Side-chain chemistry at an antibody interface with ThiS

The target was the sulfur carrier protein ThiS from Cellvibrionaceae. The site combined nonpolar strand residues, exposed charges and a glycine-rich tail. A binder therefore had to cover hydrophobic surface without leaving nearby polar groups short of partners.

Target sequence: MIRVLVNDEARELPPHTTLQQALEQWQVEGERIACAINGEFTPRSRYEETLLCEGDRIDLVKPIGGG

Starting antibody Fv, heavy (VH) and light (VL) domains: VH: QVQLVQSGAEVKKPGSSVKVSCKASGGSINNDNIGWVRQAPGQGLEWVGSVIPVFGKTNYARKFQGRVTITADKSSNIAYMELTSLRFEDTAVYYCARNNLDFNDDYPPRPLGRFVVWGQGTTVTVSS VL: QSALTQPPSASGSPGQSVTISCTGTYNDIGNSDLVSWYQQHAGKVPKLMIFEVSKRPSGVPDRFSGSKSGNTASLTVSGLQAEDEADYYCSSVDSSTDSLVFGGGTKLTVL

Structure prediction before any mutation:
Amino acid sequence: MIRVLVNDEARELPPHTTLQQALEQWQVEGERIACAINGEFTPRSRYEETLLCEGDRIDLVKPIGGG
Amino acid sequence: QVQLVQSGAEVKKPGSSVKVSCKASGGSINNDNIGWVRQAPGQGLEWVGSVIPVFGKTNYARKFQGRVTITADKSSNIAYMELTSLRFEDTAVYYCARNNLDFNDDYPPRPLGRFVVWGQGTTVTVSS
Amino acid sequence: QSALTQPPSASGSPGQSVTISCTGTYNDIGNSDLVSWYQQHAGKVPKLMIFEVSKRPSGVPDRFSGSKSGNTASLTVSGLQAEDEADYYCSSVDSSTDSLVFGGGTKLTVL
């Protein structure tokens, strides 16, 4: 298991988990949620190719200006 | 309506540090770009740097790299600018200002380049 | 790094039009939609007058207009009034460094 921080709360994931797979496990798949990993914005187009690592800090943010 | 209220004037000696606060009221700063702009006596506006509190993202003007730290406390709605190794030429009024971010899950935060709300300014005087 | 160049002063009589230029490079003006203009009266905080090259915030009169061509942005103040006497600053975002830059400022005098 790897351990990550999601909005400052610890979560455990299998090794080799992608951001897409993590969002599925956290039941936020399909929501319009902006993601940053270690302060770096990650666009939705990269979710399936982005591997999460031990100690990653993930911020999930609902955009305000989504009018 | 979000308002920005800054800490009071400071008189500092060369080589010391100053930390200016910028408290938001009437709303959260988490999804804003909070910028710091200074103006030396009789001079123009100069950007110091900014922070995007929700991502913890900071940008600093190259001239201040290594001497400035900009932070935000999301729970208290206070942004801070700390400038170290003060020099006489750092004497200025320091403003905080905000703009709304534009972003979603497809594209990164884009500063709109507009500072709509400004704090009242904090005079920092560096004198021996 | 690039500094935005403004004329240090401009003047006009009441009712006339004055245009203030702001010249930079391709990276800060030429390819940027994030040009802004600020008005600052003596002893006051800056006020946003124009953003995104030509847009006016609510409450700014339509006699203030902005444009750009190539690497030069322009602020035009038409129907000049005494209260328009102030310092004016352009700004933009340098796309190569994601940094904000200001012009040196223009003192507008109403004669």
């Amino acid at each position: 298991m790897i351990r990550v921080l999601v909005n400052d709360e610890a979560r455990e994931l299998p090794p080799h988990t992608t951001l897409q797979q993590a969002l599925e496990q956290w039941q936020v798949e399909g929501e319009r949620i902006a993601c940053a990993i270690n302060g770096e914005f990650t666009p939705r187009s990269r979710y399936e190719e982005t591997l999460l690592c031990e100690g990653d800090r993930i911020d999930l943010v609902k955009p305000i200006g989504g009018g | 309506q979000v308002q920005l209220v800054q800490s009071g004037a400071e008189v500092k000696k060369p080589g010391s540090s100053v930390k200016v606060s910028c408290k938001a009221s009437g709303g959260s700063i988490n999804n804003d770009n909070i910028g710091w702009v200074r103006q030396a006596p009789g001079q123009g506006l100069e950007w110091v740097g900014s922070v995007i509190p929700v991502f913890g993202k900071t940008n600093y003007a190259r001239k201040f790299q290594g001497r400035v730290t900009i932070t935000a406390d999301k729970s208290s709605n206070i942004a801070y600018m700390e400038l170290t190794s003060l020099r006489f030429e750092d004497t200025a009024v320091y403003y905080c200002a905000r703009n709304n971010l534009d972003f979603n899950d497809d594209y990164p935060p884009r500063p709109l380049g507009r500072f709509v709300v400004w704090g009242q300014g904090t005079t920092v005087t560096v004198s021996s | 790094q690039s500094a935005l160049t403004q004329p240090p002063s401009a003047s006009g009589s009441p009712g006339q039009s004055v245009t203030i230029s702001c010249t930079g490079t391709y990276n800060d003006i030429g390819n940027s939609d994030l040009v802004s203009w600020y008005q600052q009266h003596a002893g006051k905080v800056p006020k946003l007058m124009i953003f995104e090259v030509s847009k006016r915030p609510s409450g700014v009169p339509d006699r203030f207009s902005g444009s750009k061509s190539g690497n030069t942005a322009s602020l035009t103040v038409s129907g000049l009034q005494a209260e328009d006497e102030a310092d004016y600053y352009c700004s933009s975002v340098d796309s190569s460094t994601d940094s904000l830059v200001f012009g040196g400022g223009t003192k507008l005098t109403v004669l």

Residues were numbered sequentially along each chain. All structures and outcomes here reflect how a prediction model saw the interface, and none was measured in a laboratory. Initially, heavy N31 lay against target I64, heavy V54 and F55 met target V61, and the third heavy loop reached target R32, F41, R44 and P63.

(1) The first round made heavy F103L+P108R. Heavy F103 had rested on target A34, V61 and P63, and heavy P108 on target F41. Predicted binding was stronger, and this became the running best. In a shifted pose, heavy L103 contacted target R32, I33, A34 and P63, with a backbone hydrogen bond to R32, while heavy R108 covered target F41 and P43. Heavy D105 lost its salt bridge to target R44. The smaller leucine may have let the loop reseat, although neither substitution was tested alone.

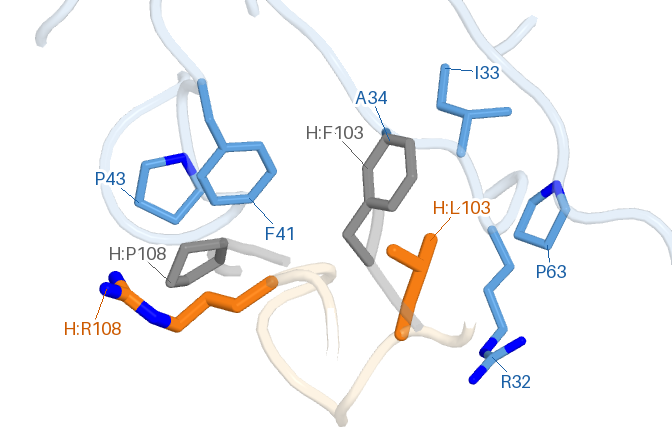
Heavy F103L+P108R near target R32, F41 and P63, with old side chains overlaid in gray, new ones in orange and target residues in blue. These views use one predicted model apiece and draw its polar contacts as dashes; the discussion ignores those that don't recur across predictions.

(2) Heavy F55L+D102F+L103I altered a ring lying across target A34, C35, A36 and F41, an aspartate paired with target R32, and the new leucine. The variant was far less likely to bind, by the model, and was discarded. No reliable pose emerged. Isoleucine branches closer to the backbone than leucine, which may have disturbed the fit beside target R32.

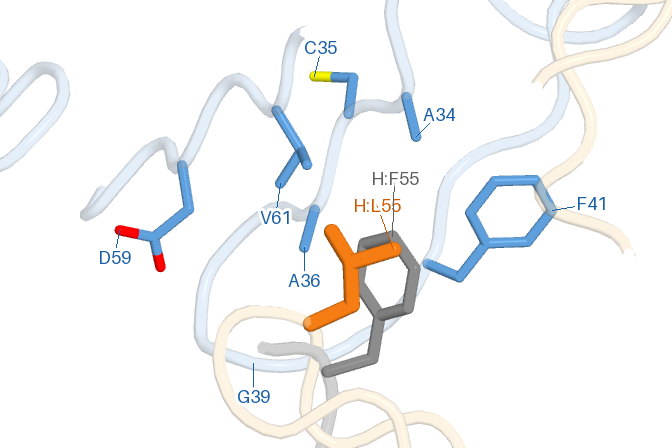
Heavy F55L beside target A34, A36 and F41.

(3) In heavy N104R+Y107M, the asparagine had only grazed target R32, whereas the tyrosine had lain against target E31, R32 and R44. Predicted binding weakened, leaving the running best unchanged. The pose was uncertain, but loss of the ring or a positive charge near target R32 could have been responsible.

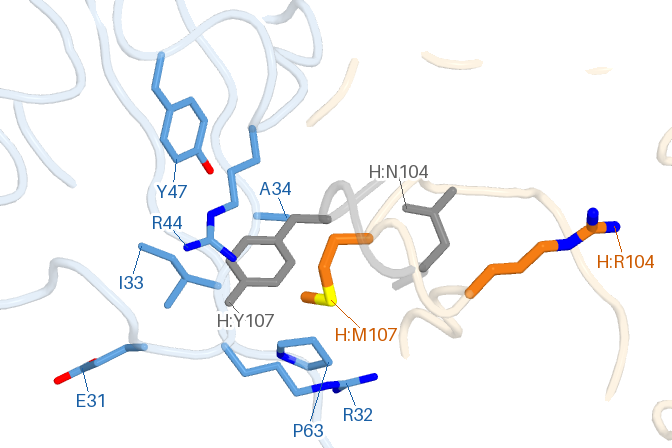
Heavy N104R+Y107M near target E31, R32 and R44.

(4) Heavy N31Y+L103V+Y107D+R108Q changed a contact with target V61 and the loop residues spanning target R32 to P43. By the model, binding became far less likely, and the set was dropped. The antibody could not be placed reliably. Shortening all three loop side chains plausibly removed too much packing surface.

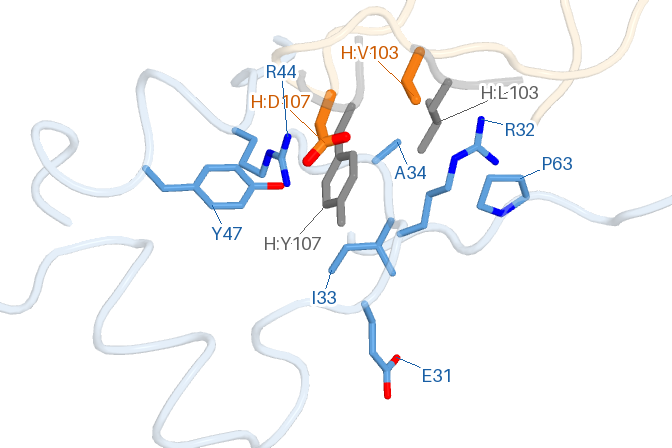
Heavy L103V+Y107D overlaid on the earlier pose near target E31, R32 and P63.

(5) Heavy L103E+D105W replaced the leucine beside target I33 and P63 and an aspartate whose backbone hydrogen-bonded to target R44. Much weaker predicted binding ruled the pair out. With no dependable structure, one could only infer that a carboxylate suited the leucine's largely nonpolar seat poorly, or that tryptophan crowded the loop.

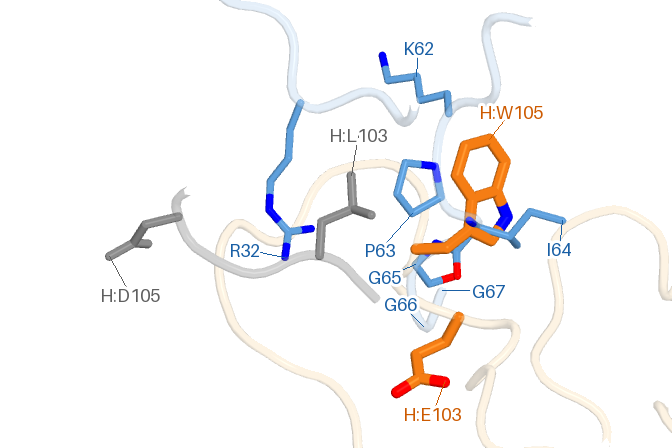
Heavy L103E+D105W overlaid on the earlier pose near target R32, P63 and I64.

(6) Before heavy L101I+R108N, the leucine had touched target V61 and the arginine target F41 and P43. This variant was less likely to bind, by the model, and was not kept. Its placement was unresolved. Asparagine may have been too short to cover target F41, or the altered branching at heavy 101 may have fitted badly.

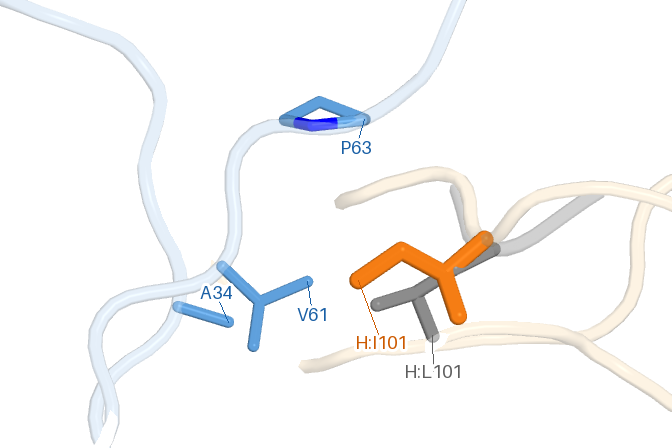
Heavy L101I near target A34, V61 and P63.

(7) Heavy F55I+L101M+L103M exchanged nonpolar residues that had met target F41, V61 and P63, respectively. The running best stood, since predicted binding was weaker. No trustworthy pose resulted. All the replacements were hydrophobic, suggesting that shape mattered too.

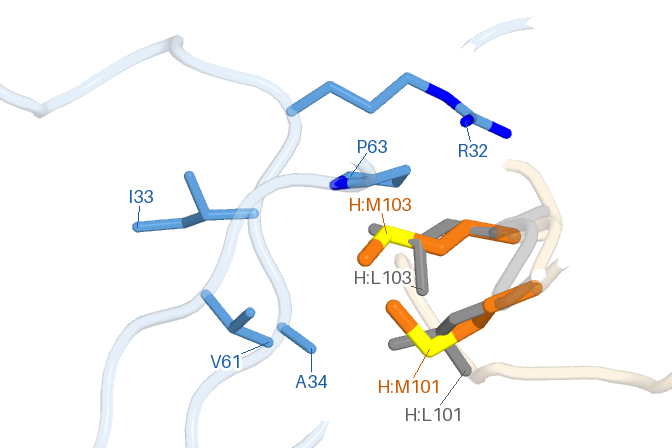
Heavy L101M+L103M near target I33, V61 and P63.

(8) Heavy L101F+D106Y involved the leucine at target V61 and an aspartate that hydrogen-bonded to target S45 and, backbone to backbone, to R44. Predicted binding fell sharply, and both were rejected. The model settled on no clear arrangement. Tyrosine probably could not reproduce the short carboxylate's hydrogen bonds, and either ring might have caused crowding.

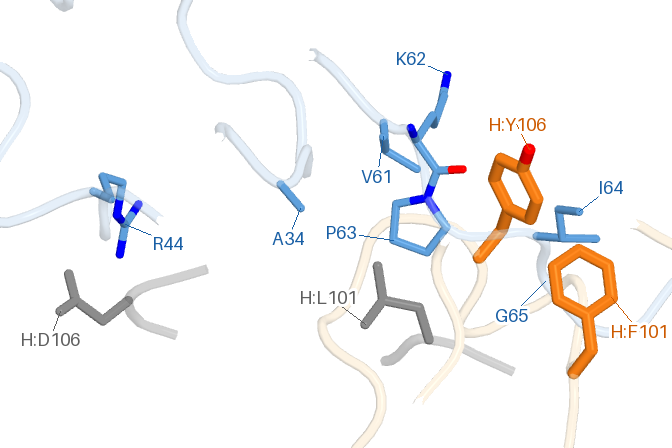
Heavy L101F+D106Y overlaid on the earlier pose near target R44, V61 and P63.

(9) Heavy F55S+L103Y+D106Y+Y107L changed the residues at target F41, P63, S45 and E31, respectively. The result was far less likely to bind, by the model, and was set aside. It lacked a credible pose, and with nonpolar and polar contacts altered together, no single cause could be assigned.

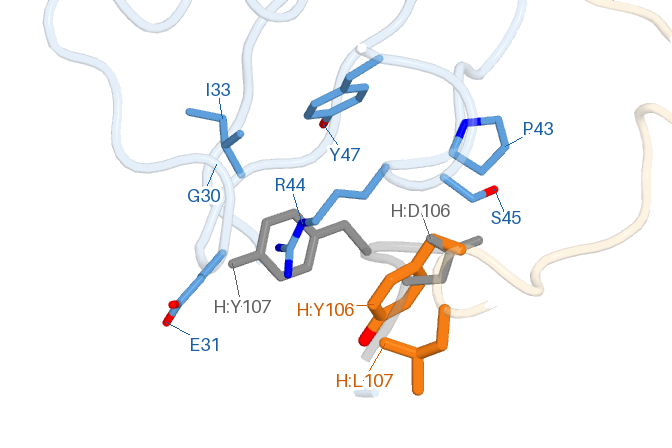
Heavy D106Y+Y107L near target E31, R44 and S45.

(10) In heavy N100L+N104D, the first asparagine had hydrogen-bonded to the backbone of target I64 and the second had brushed target R32. Stronger predicted binding made this the running best. Heavy L100 only skimmed target I64, G65 and G66, and heavy D104 remained marginal to target R32. Heavy D106, however, gained packing against target P43 and a hydrogen bond to the R44 backbone. The benefit may have been indirect or electrostatic, as the new side chains' contacts explained little.

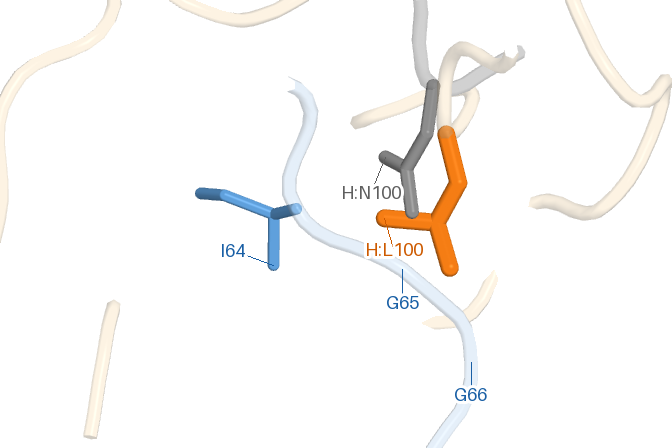
Heavy N100L beside target I64, G65 and G66.

(11) Heavy D32Y+D102S+F115L replaced an aspartate at the edge of target I64, the aspartate paired with target R32, and a phenylalanine without persistent target contact. The design was more likely to bind, by the model, and all three were carried forward. Heavy Y32 now leaned on target I64 and heavy S102 on target G66, while heavy L115 stayed off the interface. Covering the tail apparently outweighed losing the salt bridge and the recent hydrogen bond from heavy D106.

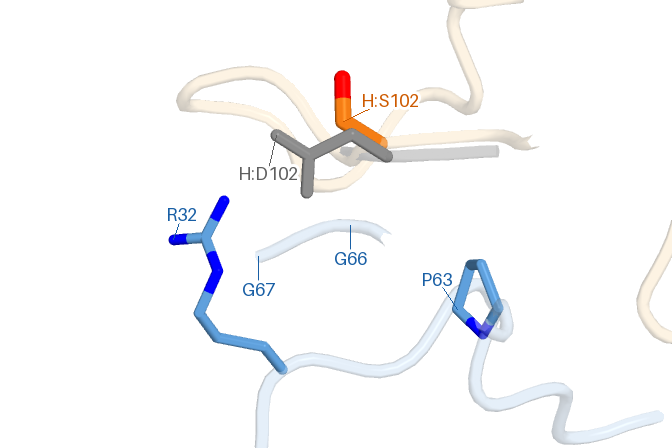
Heavy D102S near target R32, P63 and G66.

(12) Heavy R108S+P109T changed neighbors that had both rested on target F41, the proline also meeting target A34. Predicted binding was far weaker, so the running best remained. No firm pose was obtained. Small hydroxyl side chains presumably covered the aromatic ring poorly, and removing proline may have loosened the loop.

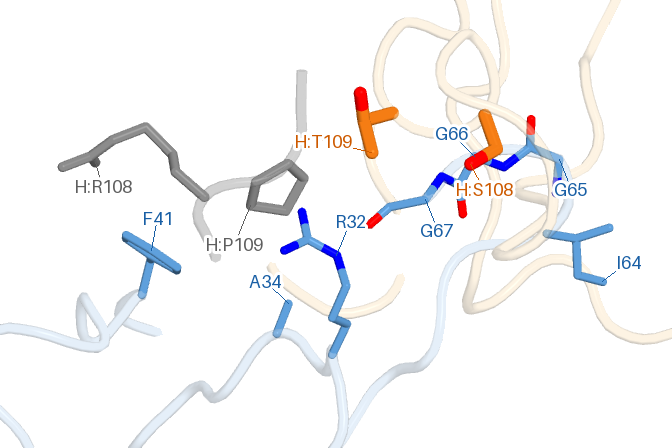
Heavy R108S+P109T overlaid on the earlier pose near target A34 and F41.

(13) Next came heavy N30Q+N31K+F55I+L100Y. The old residues had, in order, brushed target V61, touched I64, spanned A34, A36 and F41, and touched G65. Predicted binding strengthened, giving a new running best. Heavy Q30 and K31 lay against target V61, heavy K31 and Y100 against target I64, and Y100 also against target G65. Heavy K31 and L101 both formed backbone hydrogen bonds with target I64. Heavy I55 retained only target F41, and heavy V54 and D105 lost contacts with target D59 and R44, respectively. A closer hold on the tail probably compensated. Heavy F55I had also featured in round 7, so its own effect remained unclear.

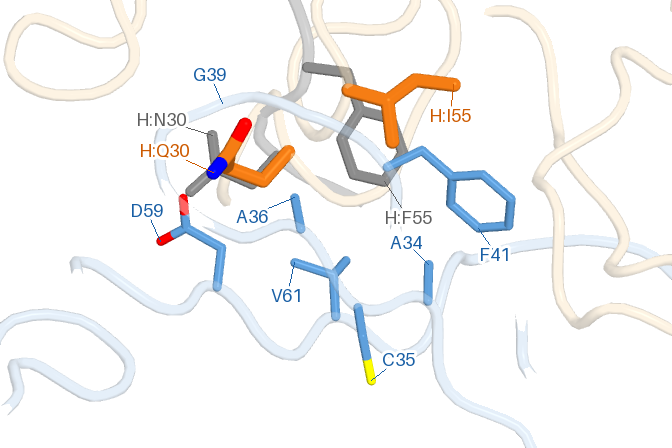
Heavy N30Q+F55I near target A36, F41 and V61.

(14) Heavy V54S+L103R replaced the valine on target V61 and the leucine against target R32, I33 and P63. By the model, this pair was far less likely to bind, and it was abandoned. The pose was indeterminate. Serine offered less nonpolar surface, and arginine may have been repelled by target R32.

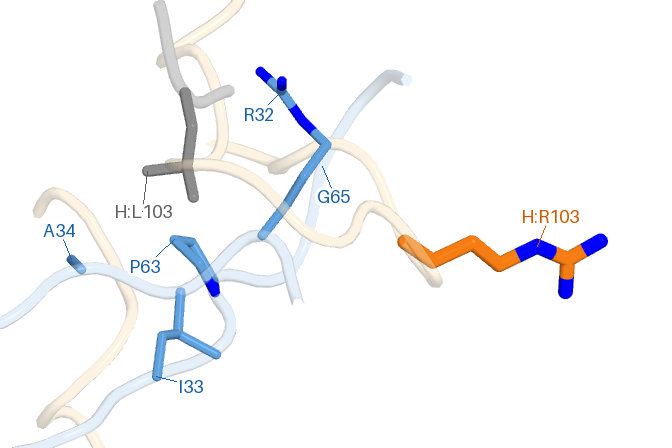
Heavy L103R overlaid on the earlier pose near target R32, I33 and P63.

(15) Heavy I55M+S102D+D105Q altered the isoleucine on target F41 and residues that had only grazed target G66 and R44. Predicted binding was much weaker, and the running best was retained. Heavy M55 kept target F41, heavy D102 scarcely reached target R32, and the heavy Q105 backbone hydrogen-bonded to target R44. Despite gains at target E31, A34 and P43, heavy K31 lost its hydrogen bond to target I64, heavy Y32 left I64, and heavy L101 left target P63. Releasing the tail seemed the likeliest cost.

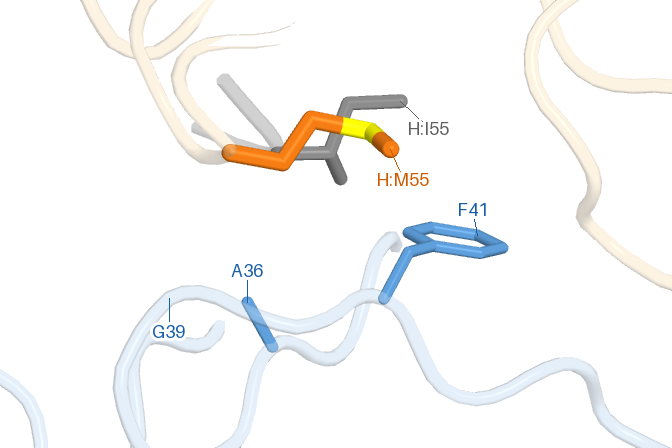
Heavy I55M beside target A36, G39 and F41.

The best design overall came from round 13 and combined heavy N30Q+N31K+D32Y+F55I+N100Y+D102S+F103L+N104D+P108R+F115L with the original light chain. Its interface was confidently modelled, and its predicted binding was far stronger than at the start.

Final sequences: VH: QVQLVQSGAEVKKPGSSVKVSCKASGGSIQKYNIGWVRQAPGQGLEWVGSVIPVIGKTNYARKFQGRVTITADKSSNIAYMELTSLRFEDTAVYYCARNYLSLDDDYRPRPLGRLVVWGQGTTVTVSS VL: QSALTQPPSASGSPGQSVTISCTGTYNDIGNSDLVSWYQQHAGKVPKLMIFEVSKRPSGVPDRFSGSKSGNTASLTVSGLQAEDEADYYCSSVDSSTDSLVFGGGTKLTVL

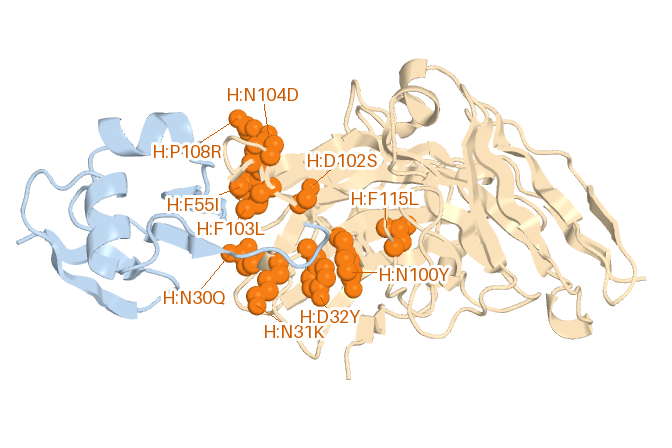
The final complex, with the target in pale blue, the binder in pale orange and substituted side chains as orange spheres.

The predictions favored a binder that enclosed target V61 to G65, using tyrosines at heavy 32 and 100, long side chains at heavy 30 and 31, valine at heavy 54, and backbone hydrogen bonds from heavy K31 and L101 to target I64. They favored leucine at heavy 101 and 103, tyrosine at heavy 107 against target E31 to I33 and R44, and heavy I55, R108 and P109 over target F41. A short hydrogen-bond acceptor, heavy D106, suited target S45, whereas the starting salt bridges to target R32 and R44 appeared dispensable. The changes to avoid were any replacement of heavy L103, a ring at heavy 106, loss of the ring at heavy 107, short polar residues at heavy 108 and 109, and anything that loosened the tail. Because substitutions always came in groups, these preferences remained inferences from combinations.